# Designing a minibinder for a Bacillota low molecular weight protein-tyrosine-phosphatase

Target phosphatase: MTKILFVCHGNICRSPMAEFVMKDLVKKAGLESEFLIESAATSTEEIGNPVYPPARRKLAEHGIDCAGKTARQLRNEDYERYDLLIGMDRANLRNMHRICGGDFDGKLHLLMEFTDRPGDVA

Starting binder, 91 residues: MDDFDDDFDEFVEEFKENGGTNTEETYEFAEKFFDKIVKKFKKKKHHHHHHHDDDDDDDDKKFIKKVIAMIAFLFDNFFDFDFGFDDDWDQ

The two are predicted to dock like this:
């Protein structure tokens, strides 16, 4: 089982979308039991709030239900619990380093570092 | 190490050949491509079960990286269609 935590600022838009898209893809491929997929925030601003309505609508257009997901804060103990912690931008990554107390095991990553075209967005 | 890049480049090239940047086409295309990489992964495990060794861990890591790369690609293209009018609500 591979444990993945997606992280963004508020945990109501970017990181829940990554969470539920990946959950949907692994489920359709018959690999749901091989992954634990969650998401969390670097801030407290949205704790307890559901996925942002435009993001929920976009997911629903593809048959993906995110009902029940509420924003939660990234904690220091998440570093040991997950195999990969993936931030959505460089500010997320900096805050993840601060909250986790460093990255001794090399678990903290930026989402776009997994592409060979990090400059495509520019 | 960079087999990851070859599979991702193939995905992007097929996407361009289909002429699609539409969100619905992008997701459907990603579903099909994800199924291809899962089938390749399952075939590798099936054909190489003659020996007990640590190569399975490397294959798992490569597969996970491909999955994450595809999520990253969908993120770039999934949000292209005016997901929000303001750039501040991601903050």
């Amino acid at each position: 089982m591979t444990k993945i935590l997606f992280v963004c600022h508020g945990n109501i838009c970017r990181s829940p979308m990554a969470e539920f898209v990946m959950k949907d893809l692994v489920k359709k491929a018959g690999l749901e039991s091989e992954f634990l997929i969650e998401s969390a925030a670097t801030s407290t601003e949205e704790i307890g709030n559901p996925v942002y309505p435009p993001a929920r609508r976009k997911l629903a257009e593809h048959g993906i239900d995110c009902a029940g997901k509420t924003a939660r804060q990234l904690r220091n103990e998440d570093y040991e619990r997950y195999d990969l912690l993936i931030g959505m931008d460089r500010a997320n990554l900096r805050n993840m380093h601060r909250i986790c107390g460093g990255d001794f095991d090399g678990k903290l990553h930026l989402l776009m570092e997994f592409t060979d075209r990090p400059g495509d967005v520019a | 190490m960079d087999d990851f890049d070859d599979d991702f480049d193939e995905f992007v090239e097929e996407f361009k050949e289909n002429g699609g940047t539409n969100t619905e086409e992008t997701y459907e295309f990603a579903e099909k491509f994800f199924d291809k990489i899962v089938k390749k992964f399952k075939k590798k495990k099936h054909h190489h079960h003659h020996h007990h060794d640590d190569d399975d861990d490397d294959d798992d890591k490569k597969f996970i990286k491909k999955v994450i790369a595809m999520i990253a690609f969908l993120f770039d293209n999934f949000f292209d269609f005016d997901f929000g009018f303001d750039d501040d609500w991601d903050q």

The site is largely hydrophobic. It centres on a target helix carrying Met17, Ala18, Val21, Met22 and Leu25, flanked by the target's strand residues Thr2 and Phe35 and helical residues Lys58, His62, Leu111 and Phe114. The binder covers it mainly with its second and third helices.

All structures and outcomes here are computed, so experiments might show something different. Each design is built on and compared with the current lead, initially the starting binder.

## 1. W89Y

Problem: Trp89, in a binder loop, rests against target Tyr52. What does substituting tyrosine do?

Solution: Predicted affinity is about the same, so the starting binder remains the lead. Tyr89 finds no lasting partner, and binder Ile68 loses target Met22. Neither lost contact seems essential.

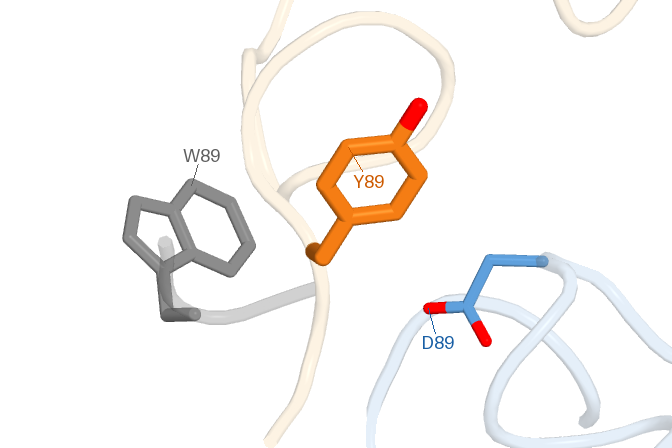
W89Y near target Asp89, with the old binder overlaid on the new pose, the old side chain gray, the new one orange and the target blue. In every panel, a dashed line is a polar contact in that particular model; the text counts only contacts that most of the models share.

## 2. D9E

Problem: Asp9, in binder helix 1, forms a salt bridge with target Arg117. How does the longer glutamate fare?

Solution: The design ranks level with the current lead and is set aside. Glu9 holds no steady contact, suggesting that the bridge contributes little.

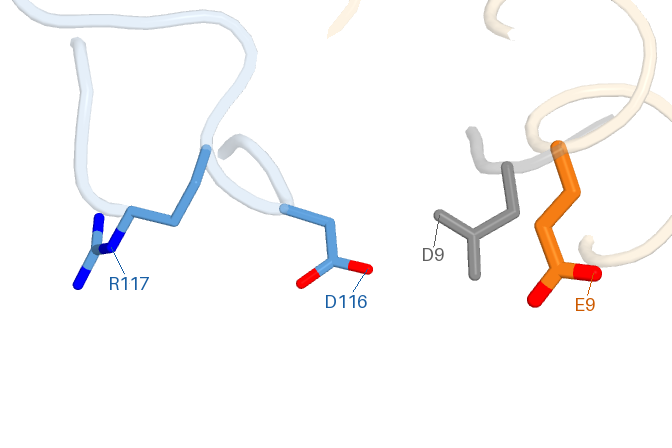
D9E beside target Asp116 and Arg117.

## 3. L74N

Problem: Leu74, in binder helix 3, grazes target Val21 and Leu25. What follows if it becomes asparagine?

Solution: Predicted affinity is lower, and leucine stays. The binder can no longer be placed with confidence, so its contacts are uncertain. A polar amide probably suits these hydrophobic neighbours poorly.

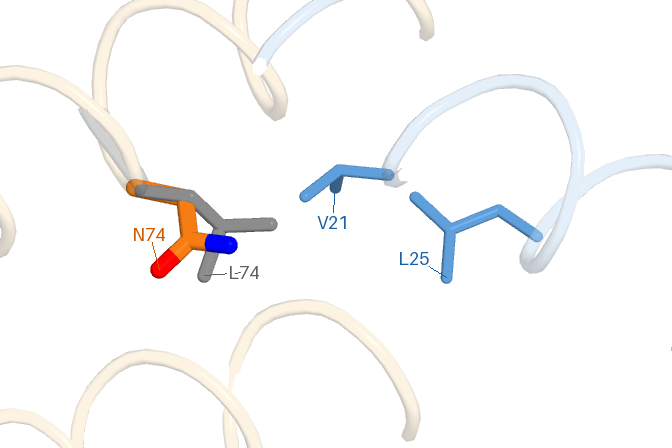
L74N with target Val21 and Leu25.

## 4. Q91L

Problem: The binder's terminal Gln91 has no stable contact with the target. Does leucine make a difference?

Solution: Predicted binding is essentially unchanged, and glutamine stays. In a shifted pose, Leu91 meets target Cys13 and Tyr52 and makes a backbone-to-backbone hydrogen bond with that cysteine, while binder Ile68 loses target Met22. Gains and losses may cancel.

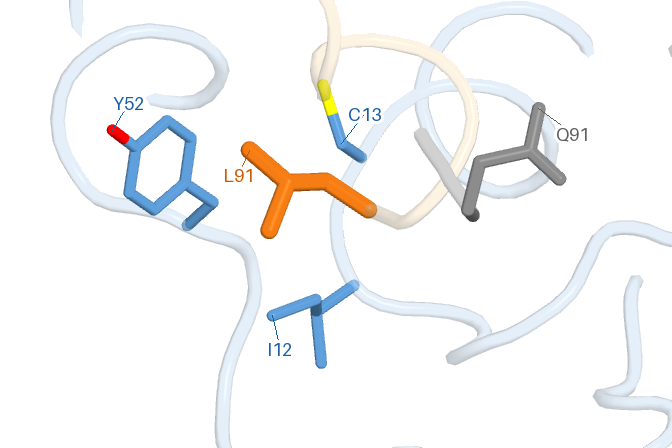
Q91L near target Ile12, Cys13 and Tyr52, with the old binder overlaid on the new pose.

## 5. L74E

Problem: Binder Leu74, lightly touching target Val21 and Leu25, now becomes glutamate. What does a charge do here?

Solution: The design comes out behind in the prediction and is dropped. Again no reliable pose emerges. Since both an amide and an acid rank lower, the likely shared cause is the loss of hydrophobic character.

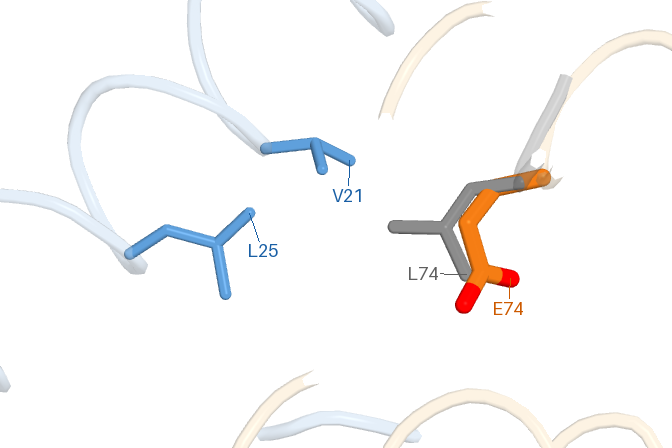
L74E with target Val21 and Leu25.

## 6. F34M/F75L

Problem: Phe34, in binder helix 2, lies against target Leu25, Val26 and Ala29. Phe75, in helix 3, contacts target Arg14, Met17, Ala18 and Leu111. What if they become methionine and leucine, respectively?

Solution: This design is predicted to bind more tightly and becomes the current lead. Met34 keeps all three partners, Leu75 retains only target Met17 and Ala18, and binder Ile68 loses target Met22. Aliphatic chains may fit the target helix more easily than rigid rings, but neither substitution can be credited alone.

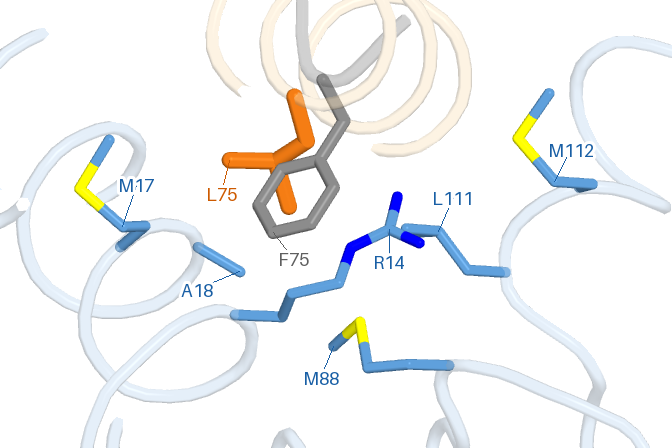
F75L among target Arg14, Met17, Ala18 and Leu111.

## 7. F78M

Problem: Phe78, in binder helix 3, leans on target His62. How does methionine compare?

Solution: The two rank about equally, and phenylalanine stays. Met78 only brushes the histidine, so close aromatic packing there appears dispensable.

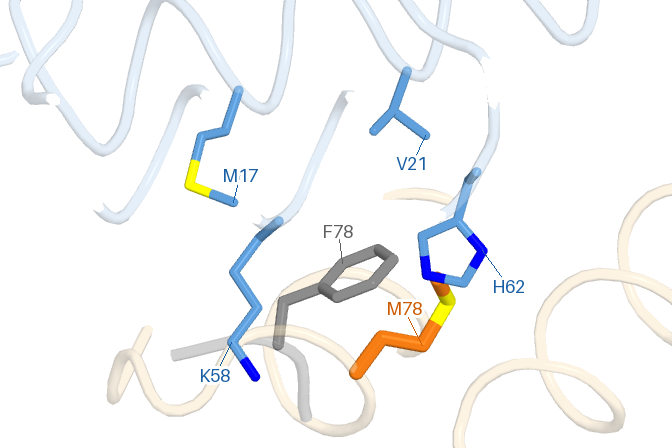
F78M with target Met17, Val21, Lys58 and His62.

## 8. I64F

Problem: Ile64, in binder helix 3, sits against the target's strand residues Thr2 and Phe35. What is the effect of phenylalanine?

Solution: The substitution is predicted to impair binding and is not kept. Phe64 retains both partners and adds target Leu84, so the contacts alone do not explain the result. The ring may be too bulky to sit comfortably.

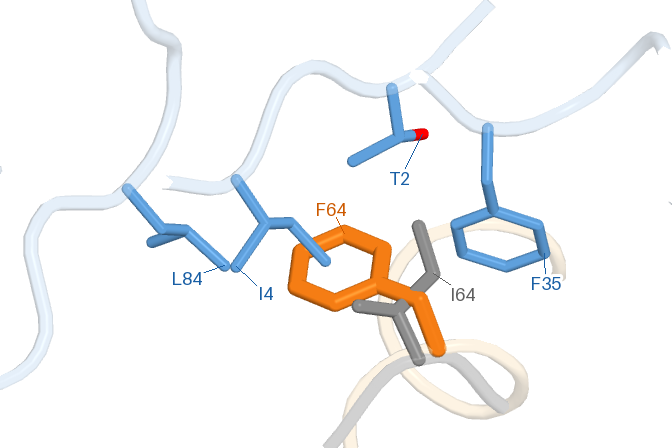
I64F with target Thr2, Ile4, Phe35 and Leu84.

## 9. F79S

Problem: Phe79, in binder helix 3, contacts target Met17. What happens with a small, polar serine?

Solution: Predicted affinity holds steady, and the lead is unchanged. Ser79 has no regular partner, but binder Phe83 picks up target Met17 and Ala55, possibly compensating.

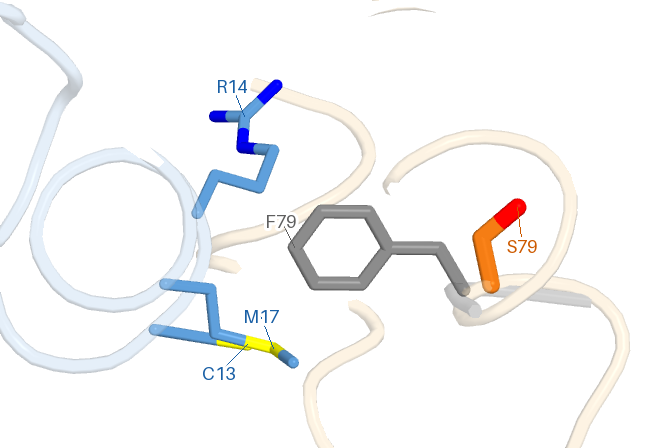
F79S near target Cys13, Arg14 and Met17.

## 10. K65R

Problem: Lys65, in binder helix 3, lies along target Phe114. How does arginine fare?

Solution: The prediction hardly moves, so lysine stays. Arg65 rests on the same ring, and presumably one long, positive side chain serves as well as the other.

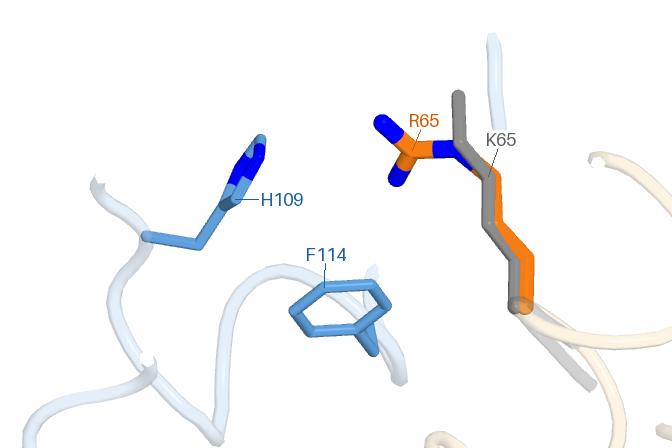
K65R with target His109 and Phe114.

## 11. A30N

Problem: Ala30, in binder helix 2, just reaches target Leu25. What does asparagine do in its place?

Solution: The design is predicted to bind far more weakly and is discarded. Asn30 makes no persistent target contact. A larger, polar group probably fits badly beside the leucine, and asparagine may also destabilize the helix.

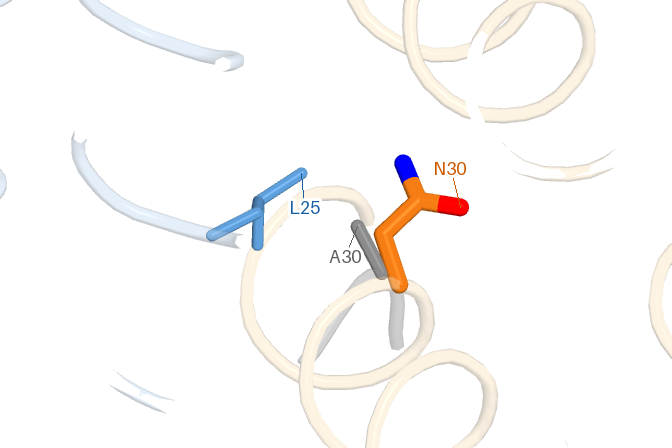
A30N beside target Leu25.

## 12. E24K/K65R

Problem: Glu24, in binder helix 2, skims target His62, and binder Lys65 contacts target Phe114. What if the first becomes lysine and the second arginine?

Solution: The pair ranks alongside the current lead and is not adopted. Both positions keep their contacts, while binder Phe81 gains target Arg14 and binder Trp89 gains target Cys13. Since K65R alone is neutral, the charge at position 24 seems unimportant.

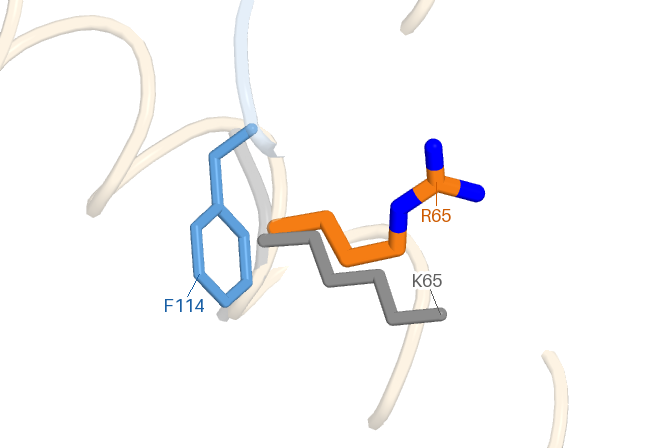
K65R beside target Phe114.

## 13. I71V

Problem: Ile71, in binder helix 3, nestles against target Ala18, Val21 and Met22. Does trimming it to valine matter?

Solution: Predicted affinity is similar, and isoleucine stays. Val71 loses only target Val21, which binder Leu74 now packs against. Binder Thr23 and Ile68 also gain target His62 and Ile4, respectively. Small adjustments may make up for the missing carbon.

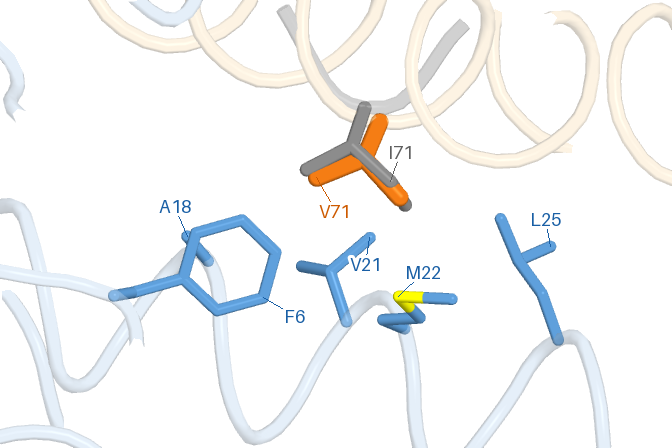
I71V among target Ala18, Val21, Met22 and Leu25.

## 14. E24I

Problem: Binder Glu24 has only a glancing contact with target His62. What does a hydrophobic isoleucine change?

Solution: The ranking barely shifts, and glutamate stays. Ile24 touches the histidine just as lightly. Acidic, basic and hydrophobic residues all behave alike, suggesting a peripheral position.

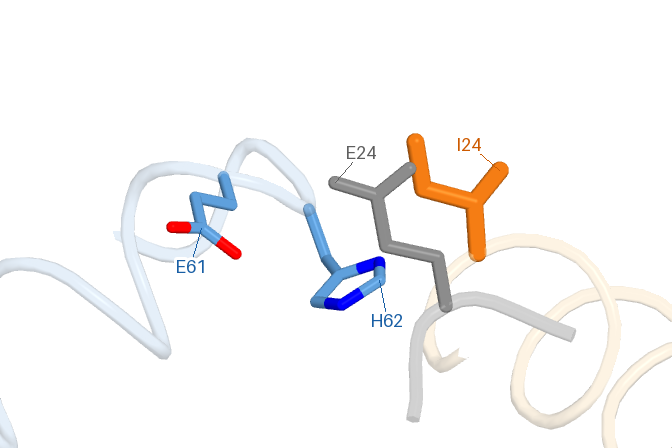
E24I near target Glu61 and His62.

## 15. K65I

Problem: Binder Lys65, resting on target Phe114, becomes isoleucine. What follows from removing its charge?

Solution: The design comes out even in the prediction, leaving the lead as it is. Ile65 keeps target Phe114 and adds target Pro118. The contact probably relies on hydrocarbon surface, which lysine, arginine and isoleucine all supply.

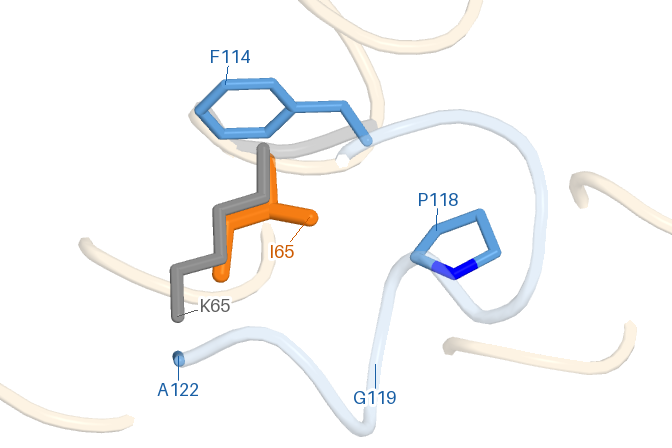
K65I with target Phe114, Pro118, Gly119 and Ala122.

## 16. F29S

Problem: Phe29, in binder helix 2, has no consistent target partner. How does serine compare?

Solution: Predicted affinity is higher, and F29S joins the current lead. Ser29 has no steady partner either, so contacts do not explain the gain. An indirect effect on the binder's own fold is possible.

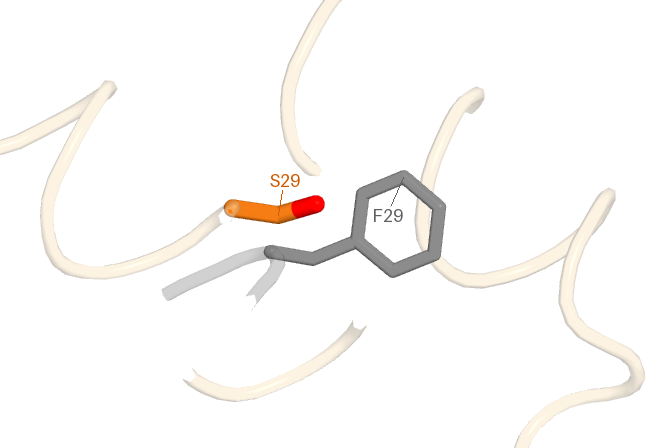
F29S, with no target residue close enough to draw.

## 17. E31Y/F63Y

Problem: Glu31, in binder helix 2, packs against target Lys28 and forms a salt bridge with it, close to the like-charged target Asp24. Phe63, in binder helix 3, contacts target Leu31 and Phe35. What if both become tyrosine?

Solution: The design ranks far lower and is dropped. Tyr31 touches target Lys28 and Ala29 and hydrogen bonds to that lysine's backbone, but the salt bridge is gone, and Tyr63 has no lasting contact. Binder Met70 loses target Leu25, while binder Val38 gains target Ala29. The missing charge pair, a hydroxyl in a hydrophobic spot, or both could be responsible.

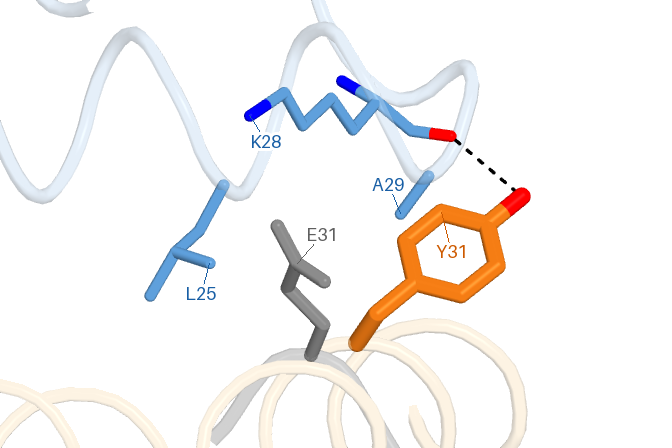
E31Y with target Leu25, Lys28 and Ala29.

## 18. N22Y

Problem: Asn22, in a binder loop, hydrogen bonds to target His62. What does tyrosine do here?

Solution: The substitution is predicted to improve binding and is carried forward. Tyr22 lies against target Val21, Lys58 and His62. Binder Tyr27 gains target Val21, binder Val38 gains target Ala29, and binder Phe78 trades target His62 for Met17. Binder Asp9 loses its bridge to target Arg117, and binder Phe79 loses target Lys58. The ring's broad packing likely outweighs these losses and the original hydrogen bond.

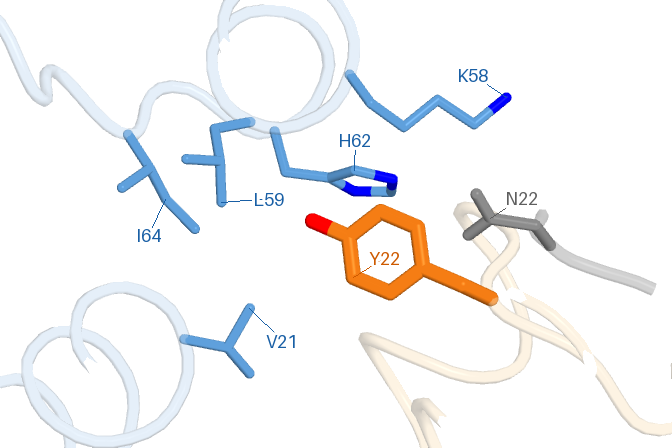
N22Y among target Val21, Lys58, Leu59, His62 and Ile64.

## What this target wants from a binder

The best design overall carries N22Y/F29S/F34M/F75L. It ranks far higher than the start, and its interface is predicted with confidence.

Final binder: MDDFDDDFDEFVEEFKENGGTYTEETYESAEKFMDKIVKKFKKKKHHHHHHHDDDDDDDDKKFIKKVIAMIAFLLDNFFDFDFGFDDDWDQ

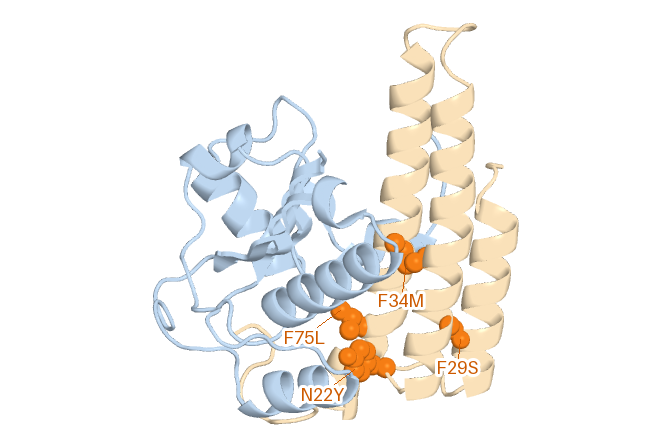
The final complex, with the target pale blue, the binder pale orange and the side chains that differ from the start as orange spheres.

The predictions favor closely fitted hydrophobic side chains along the target helix from Met17 to Ala29. Binder Tyr27, Ala30, Met34, Val38, Met70, Ile71 and Leu75 cover this stretch, with Met34 and Leu75 preferred as a pair over two phenylalanines. Binder Phe63 and Ile64 cover target Phe35, while binder Ile68, Ala69 and Ala72 meet the patch around target Leu111 and Phe114. Several of these positions are never varied, so their roles rest on modelled contacts alone.

The predictions also favor tyrosine at binder position 22, where a ring can reach target Val21, Lys58 and His62, and serine at 29, for reasons that remain unclear. Binder positions 9, 24, 65, 71, 78, 79, 89 and 91 tolerate the substitutions tried without a predicted gain.

They disfavor polar replacements for binder Ala30 and Leu74, however light those contacts look, and a bulky ring in place of binder Ile64. They also favor keeping binder Glu31, with its salt bridge to target Lys28, and binder Phe63 over changing both to tyrosine.